# Mutational analysis of a minibinder against a bacterial DUF3368 protein

The target was a bacterial DUF3368 domain-containing protein, or possibly one domain of it. The site was a mostly helical surface with an arginine-rich patch, a group of nonpolar side chains and adjoining loops.

Target sequence: MPDAWIINASPLILFARINRLDLFGQLAPNIHIPATVLEEVSSGAAKDSSAHRAIAWAKAYQCPNIPVPPSVERWDLGPGETQVIARCLAGNFWAVLDDRMARRCISAHNLNMIGSLGVILRAKDRGLIDTAKPWVYKLREAGMYVSEELIQQALAALGEGP

Starting binder, 81 residues: SRFERAVERLASRHSPKEAAELRRLLRAARDEIKRNGSLPGSPPDDDGQVILAVYINGKRIVIVMLEKDPDEDDLDLNVLI

In silico complex, binder last:
Amino acid sequence: MPDAWIINASPLILFARINRLDLFGQLAPNIHIPATVLEEVSSGAAKDSSAHRAIAWAKAYQCPNIPVPPSVERWDLGPGETQVIARCLAGNFWAVLDDRMARRCISAHNLNMIGSLGVILRAKDRGLIDTAKPWVYKLREAGMYVSEELIQQALAALGEGP
Amino acid sequence: SRFERAVERLASRHSPKEAAELRRLLRAARDEIKRNGSLPGSPPDDDGQVILAVYINGKRIVIVMLEKDPDEDDLDLNVLI
């Protein structure tokens, strides 16, 4: 069975803001989005027109919430992140999320993850976009937390020079 | 450790020869960062994050992010590609 991506609210909103939600479907073997994640995106919709695009796109992938193991619960993460990680642990799926505490929880559970930056890097590596540079800067402009230093390292790793 | 578990998870997806090289190169990078605070030509950002491309026989095998764990004297490893 192909792997699945379990997508959290932050990547959904960011990729809606840059109008590239399509990259998730082109890269992921399967997609699941916990109900709580959609609830979180919905709670911001009045303030952010991109949230409406994210919700409309995400409905096709919605999945029910599941019981959360104590080993995840004790991290006291946001409710969406908690559901993402619980499902990844139950199915050995990939978490798509950005938050540093969530990344630490993923690491502690020896799970796989992809951040919003990583989605763009994979899109370039797979030939879905011509260059990563403009999209990485669009993500940062849309609200992705990433330093200039890290952007330059990511681009260099892809062979996109200064 | 979290780092060692992540390295083993990544290595398990490669041939035995590639896995051995991945372990060697990633551990060397971790040790260099812990000893000197950075890799040559790739200083960490303000949050202690470093991105590294790993090559075996001239082919880029993975791109990873190494970052400090505030509760551990070691690094977390996340695969980007």

All structures and binding outcomes were computed, and none was tested by experiment. Each mutant was built from, and compared with, the parent, meaning the best binder up to that point.

## 1. K68E+I81Q

K68E+I81Q scored far below the parent. E68 kept the backbone hydrogen bond to target R100. Q81, like the isoleucine, lay against target L121 and D125, adding contact with R122 and a hydrogen bond to D125. Elsewhere, binder D69 lost its salt bridge to target R104. The new polar bond may have been a poor trade for a nonpolar side chain beside L121.

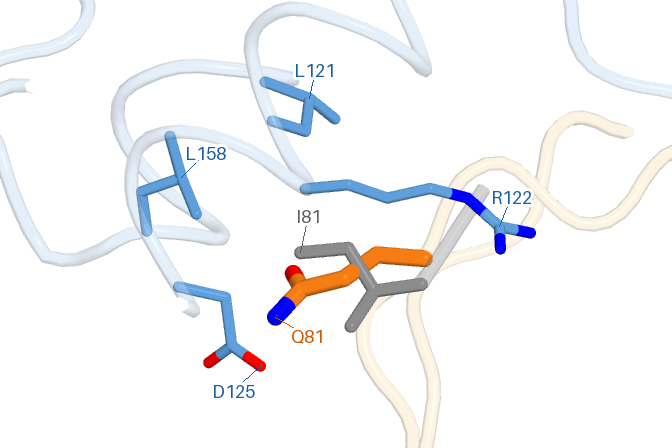
I81Q is shown with target L121, R122, D125 and L158 (old side chain gray, new one orange, target residues blue). Each close-up shows one of several predicted models, with close polar atoms joined by dashes; a bond that most other predictions lack is treated as absent in the text.

## 2. D45S+R60Y+L80E

D45S+R60Y+L80E gave a large predicted loss. S45 lacked the aspartate's hydrogen bond to target S147. Y60 rested against target D125 but gave up arginine's salt bridge to it and hydrogen bond to the A157 backbone. E80 left target L121 and R122 for W94. Any of these changes could have contributed.

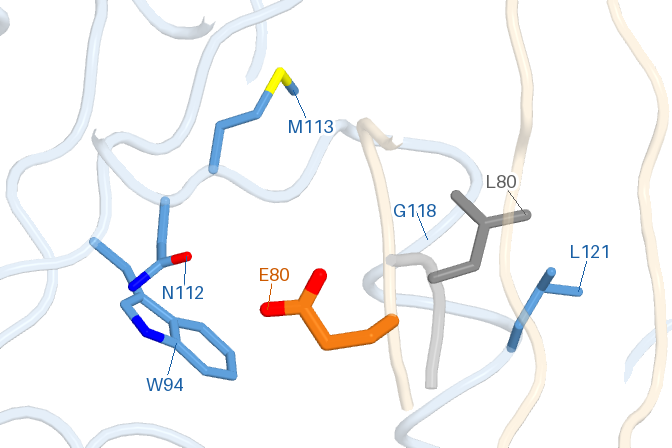
L80E is shown with target W94, M113, G118 and L121.

## 3. R5V+R13S

R5V+R13S left predicted binding unchanged. V5 preserved the contact with target N110, while S13 gave up only glancing contacts with target W94 and N112. Neither helix 1 arginine appeared essential.

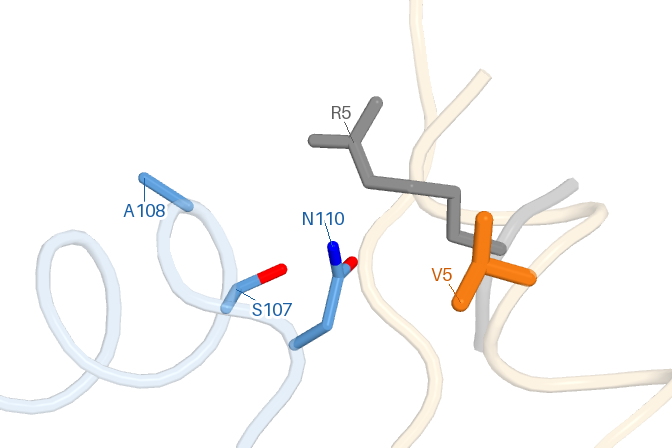
R5V is shown with target S107, A108 and N110.

## 4. Y55R+V79D

Predicted binding fell sharply with Y55R+V79D. Both original residues were peripheral: R55 lost a faint contact with target A157, and D79 only brushed target W94 and M113. However, binder R60 lost its bonds to target D125 and A157. Placing charges in two strands may have disturbed the sheet that presents R60.

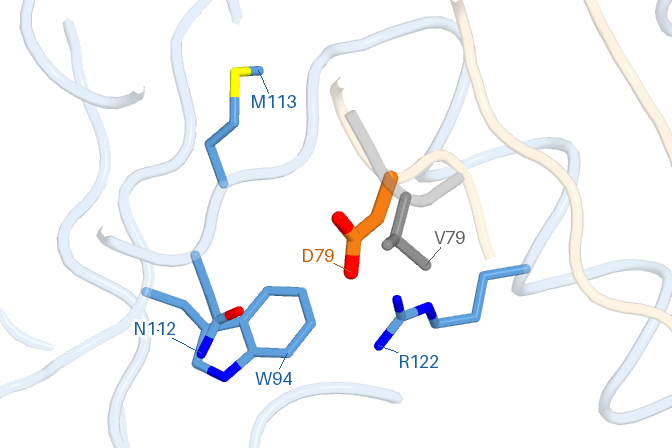
V79D is shown with target W94, N112, M113 and R122.

## 5. R2E+D47E+D69E

R2E+D47E+D69E scored well below the parent. E2 removed a positive charge near target R104 but largely withdrew from S107 and A108. E47 retained the hydrogen bond to target Y145, whereas E69 lost the salt bridge to target R104. Binder R9 also lost hydrogen bonds to the target's N110–N112 loop, suggesting that helix 1 sat less well.

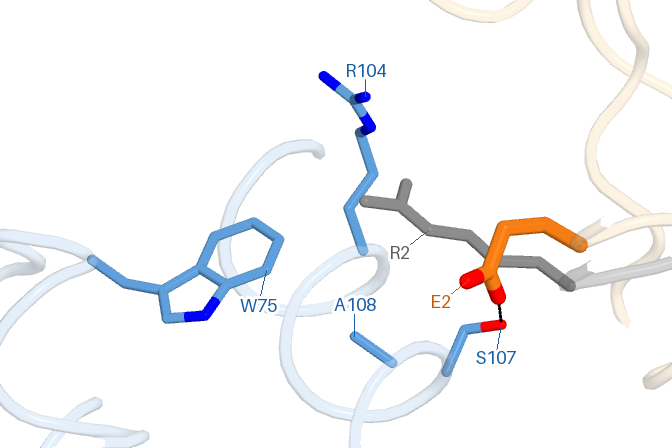
R2E is shown with target W75, R104, S107 and A108.

## 6. R13Q+D47G+P70E

R13Q+D47G+P70E scored about level with the parent. None of the new residues touched the target consistently, so the contacts of D47 with target Y145 and of P70 with target R104 disappeared. Binder E72 gained a salt bridge to R104, possibly compensating. The Y145 hydrogen bond appeared dispensable.

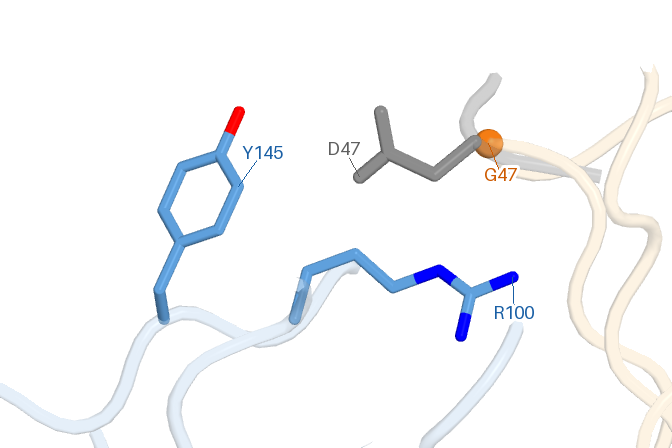
D47G is shown with target R100 and Y145.

## 7. E67D+D76S

With E67D+D76S, predicted binding held steady. The shorter D67 kept the salt bridge to target R103 and added one to R100. S76 lost the hydrogen bond to target S107, and binder D69 lost its pairing with target R104. The basic patch seemed to accept different arrangements of acidic partners.

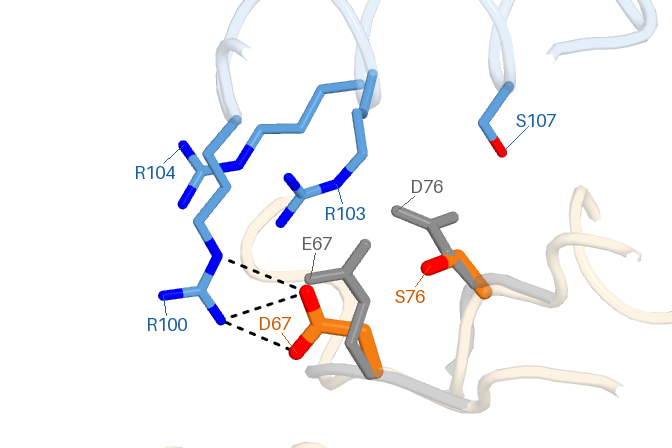
E67D and D76S are shown with target R100, R103, R104 and S107.

## 8. R60I+L80I

R60I+L80I reduced predicted binding. I80 preserved leucine's contact with target L121 and backbone hydrogen bond to R122, and also reached G118. I60 could replace neither the salt bridge to target D125 nor the hydrogen bond to A157. Removal of the arginine, shared with mutant 2, was the likelier cause.

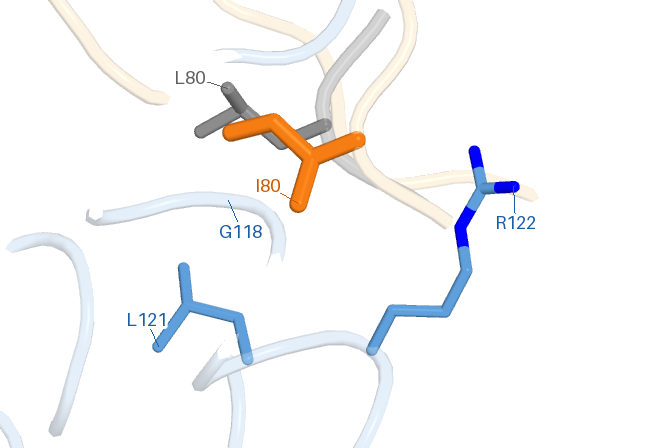
L80I is shown with target G118, L121 and R122.

## 9. S42L+A53G+I81H

A large predicted loss followed S42L+A53G+I81H. L42 made fuller contact with target Q153, but G53 lacked the methyl group that had met target A157. H81 hydrogen-bonded to target D125 and touched R122 while leaving L121. As in mutant 1, a polar residue at 81 accompanied a loss, although glycine may also have loosened strand 1.

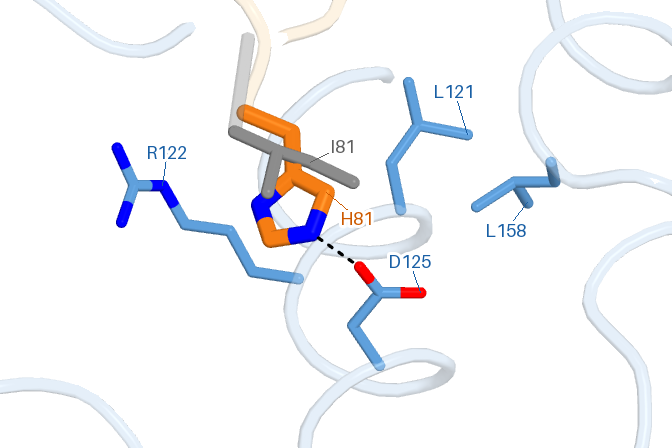
I81H is shown with target L121, R122, D125 and L158.

## 10. R13Q+I51K+D76G

R13Q+I51K+D76G scored far below the parent, and the binder could not be placed reliably on the target. In the parent, I51 nestled among target L150, Q153 and A154, a largely nonpolar setting ill suited to lysine. I51K was the main suspect, since R13Q and loss of the D76 hydrogen bond to target S107 had each been tolerated in other mutants.

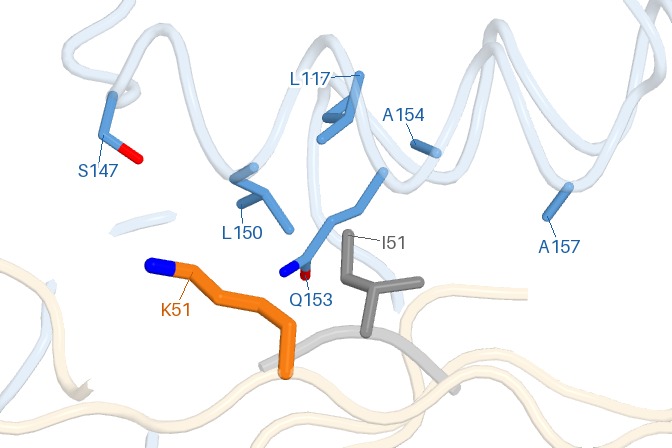
I51K is shown with target L117, S147, L150, Q153, A154 and A157.

## 11. R13K+I63W+L80M

Predicted binding was reduced by R13K+I63W+L80M. K13 remained marginal. W63 extended beyond target A157 to L121 and L158 and hydrogen-bonded to D125. However, M80 lost leucine's hold on target L121 and R122, and binder I51 lost side-chain contact with target Q153 and A154. The bulky indole may have displaced neighboring parts of the sheet.

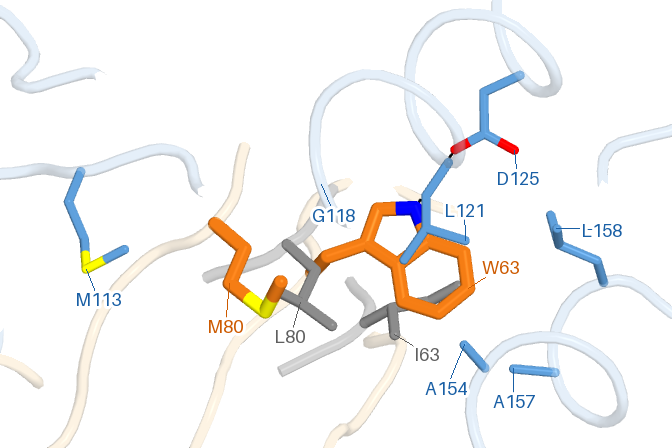
I63W and L80M are shown with target M113, G118, L121, D125, A154, A157 and L158.

## 12. D47K+K68E

D47K+K68E made no appreciable difference to predicted binding. K47 still lay against target Y145, without the hydrogen bond, and E68 kept the backbone bond to target R100. Tolerance of K68E here, again with the D69 salt bridge lost, pointed to I81Q as the likelier liability in mutant 1.

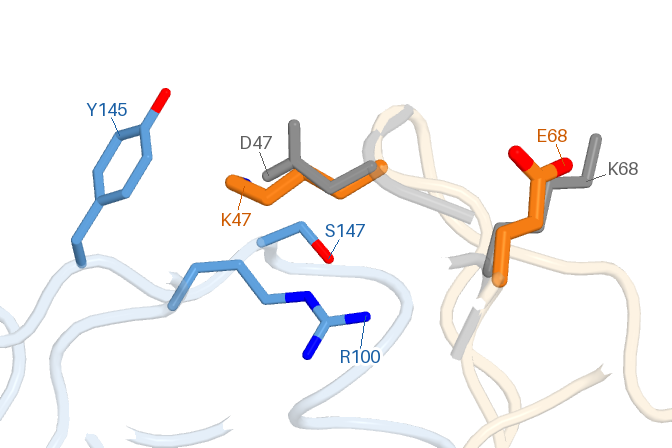
D47K and K68E are shown with target R100, Y145 and S147.

## 13. R13V+V50P

R13V+V50P caused a steep drop in predicted binding. R13 and V50 had only grazed the target; V13 made no lasting contact, and P50 just reached target Q153. Nearby, binder P43 and D45 lost their hydrogen bonds to target Q153 and S147. Proline, which lacks a backbone NH, probably distorted strand 1 and the preceding loop.

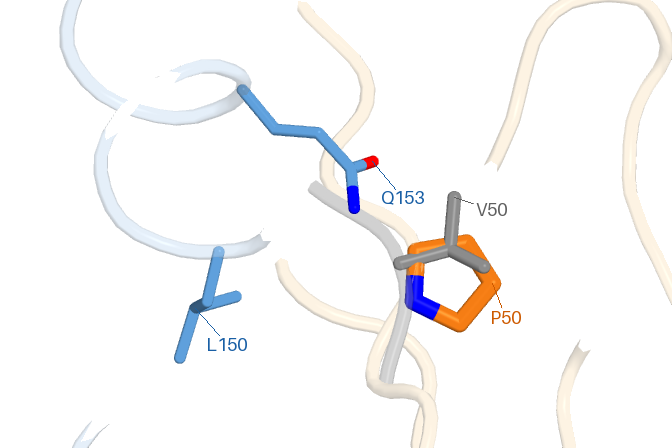
V50P is shown with target L150 and Q153.

## 14. K68Y+N78F

K68Y+N78F improved predicted binding and became the new parent. N78 had contacted only target M113, whereas F78 also lay against R103 and S107. Y68 lost the backbone bond to target R100 and only skimmed R104. An aromatic ring suits methionine and arginine neighbors, making F78 the more plausible contributor, although the mutations were not tested separately.

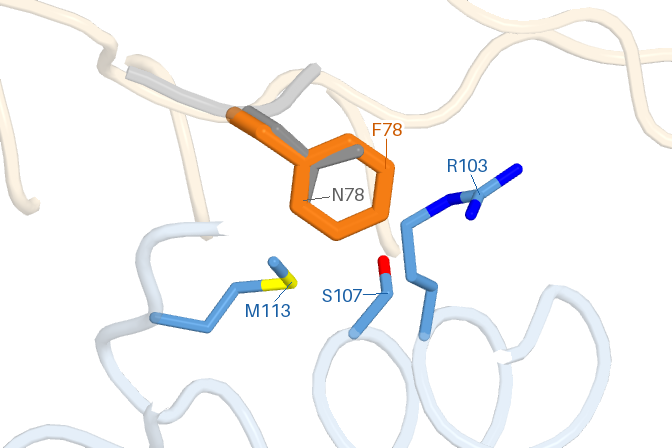
N78F is shown with target R103, S107 and M113.

## 15. K17E+P44L+V50A

K17E+P44L+V50A scored above the parent and was carried forward in its place. Positions 17 and 44 had no persistent target contact before or after, and A50, like valine, only grazed target L150 and Q153. Binder D47 exchanged a salt bridge with target R100 for a backbone hydrogen bond. The contacts did not explain the gain.

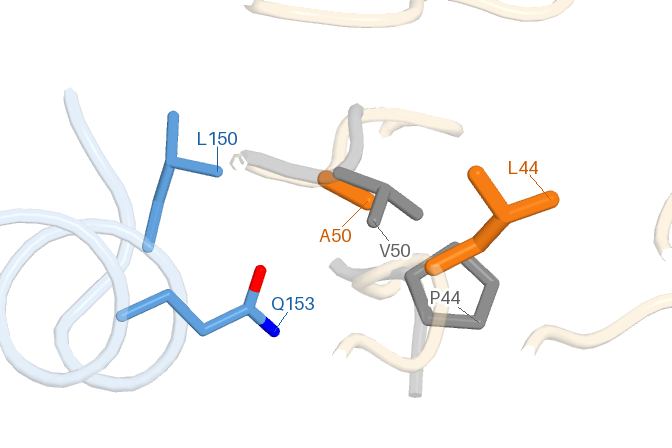
V50A and P44L are shown with target L150 and Q153.

## 16. R2K+I63L+D76R

Predicted binding was unchanged by R2K+I63L+D76R. K2 preserved contact with target S107 and A108, as L63 did with A157. R76 lost the hydrogen bond to target S107 and brought positive charge near R100 and R104, but lay against R104 and S107. That contact may have offset the repulsion.

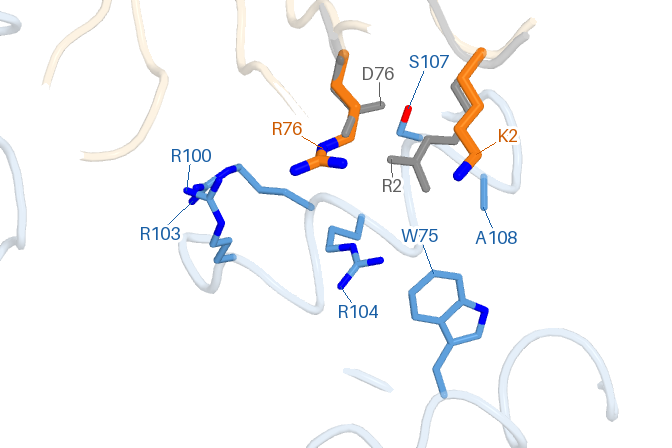
D76R and R2K are shown with target W75, R100, R103, R104, S107 and A108.

## 17. L44H+V79Y

L44H+V79Y gave a predicted loss. H44, like leucine, stayed clear of the target. V79 had lightly touched target M113 and R122, whereas Y79 met W94. Binder L80 lost contact with target L121, and binder P43 lost its backbone bond to target Q153. Each mutation may have shifted its neighbor.

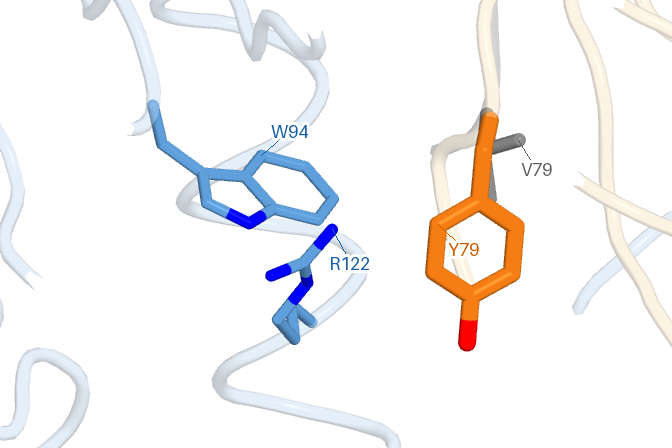
V79Y is shown with target W94 and R122.

## 18. R5M+R13K+D47E

R5M+R13K+D47E scored on a par with the parent, which was retained. M5 kept contact with target N110 and touched A108 without arginine's hydrogen bond. K13 lost the bond to target N112 that R13 made in this parent. E47 added a salt bridge to target R100, while binder D71 lost one to target R104. These exchanges apparently balanced out.

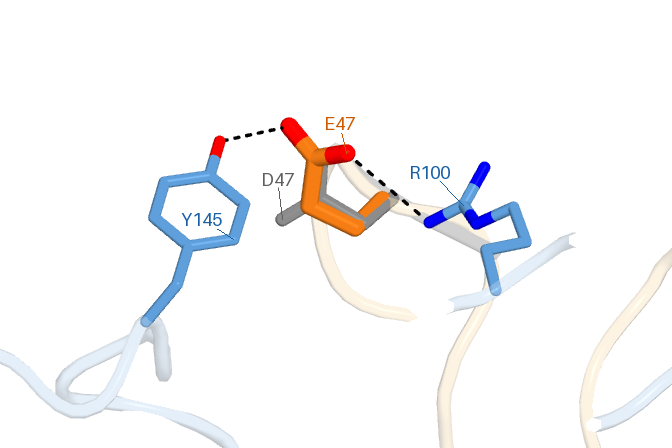
D47E is shown with target R100 and Y145.

## Final design and target preferences

The best design was mutant 15, which carried K17E+P44L+V50A+K68Y+N78F. It scored above the starting binder and had a confidently predicted interface.

Final sequence: SRFERAVERLASRHSPEEAAELRRLLRAARDEIKRNGSLPGSPLDDDGQAILAVYINGKRIVIVMLEYDPDEDDLDLFVLI

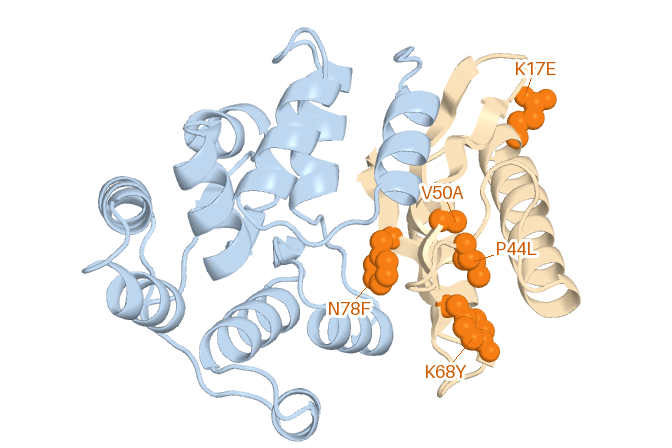
The final complex is shown with the target pale blue, the binder pale orange and side chains that differ from the start as orange spheres.

Because mutations came in groups, preferences at single positions were inferred. The predictions favored nonpolar side chains over the target's L121, L150, A154 and A157: isoleucine at binder positions 51 and 81, leucine at 80, alanine at 53, and isoleucine or leucine at 63. Beside these, they favored arginine at 60, paired with target D125.

At the target's basic patch (R100, R103 and R104), the best design placed acidic residues at binder positions 67, 69 and 71, though individual salt bridges appeared exchangeable. Phenylalanine at 78, introduced with Y68, covered target R103, S107 and M113. Binder R9 hydrogen-bonded to the target's N110–N112 loop but was never mutated. Binder positions 5, 13, 47 and 76 accepted varied side chains.

The predictions argued against polar or charged residues at binder positions 51 and 81, removal of R60, tryptophan at 63, proline or glycine in strand 1, and aspartate or tyrosine in place of V79. Overall, they favored keeping the binder's sheet closely fitted to the nonpolar surface over adding hydrogen bonds at its edge.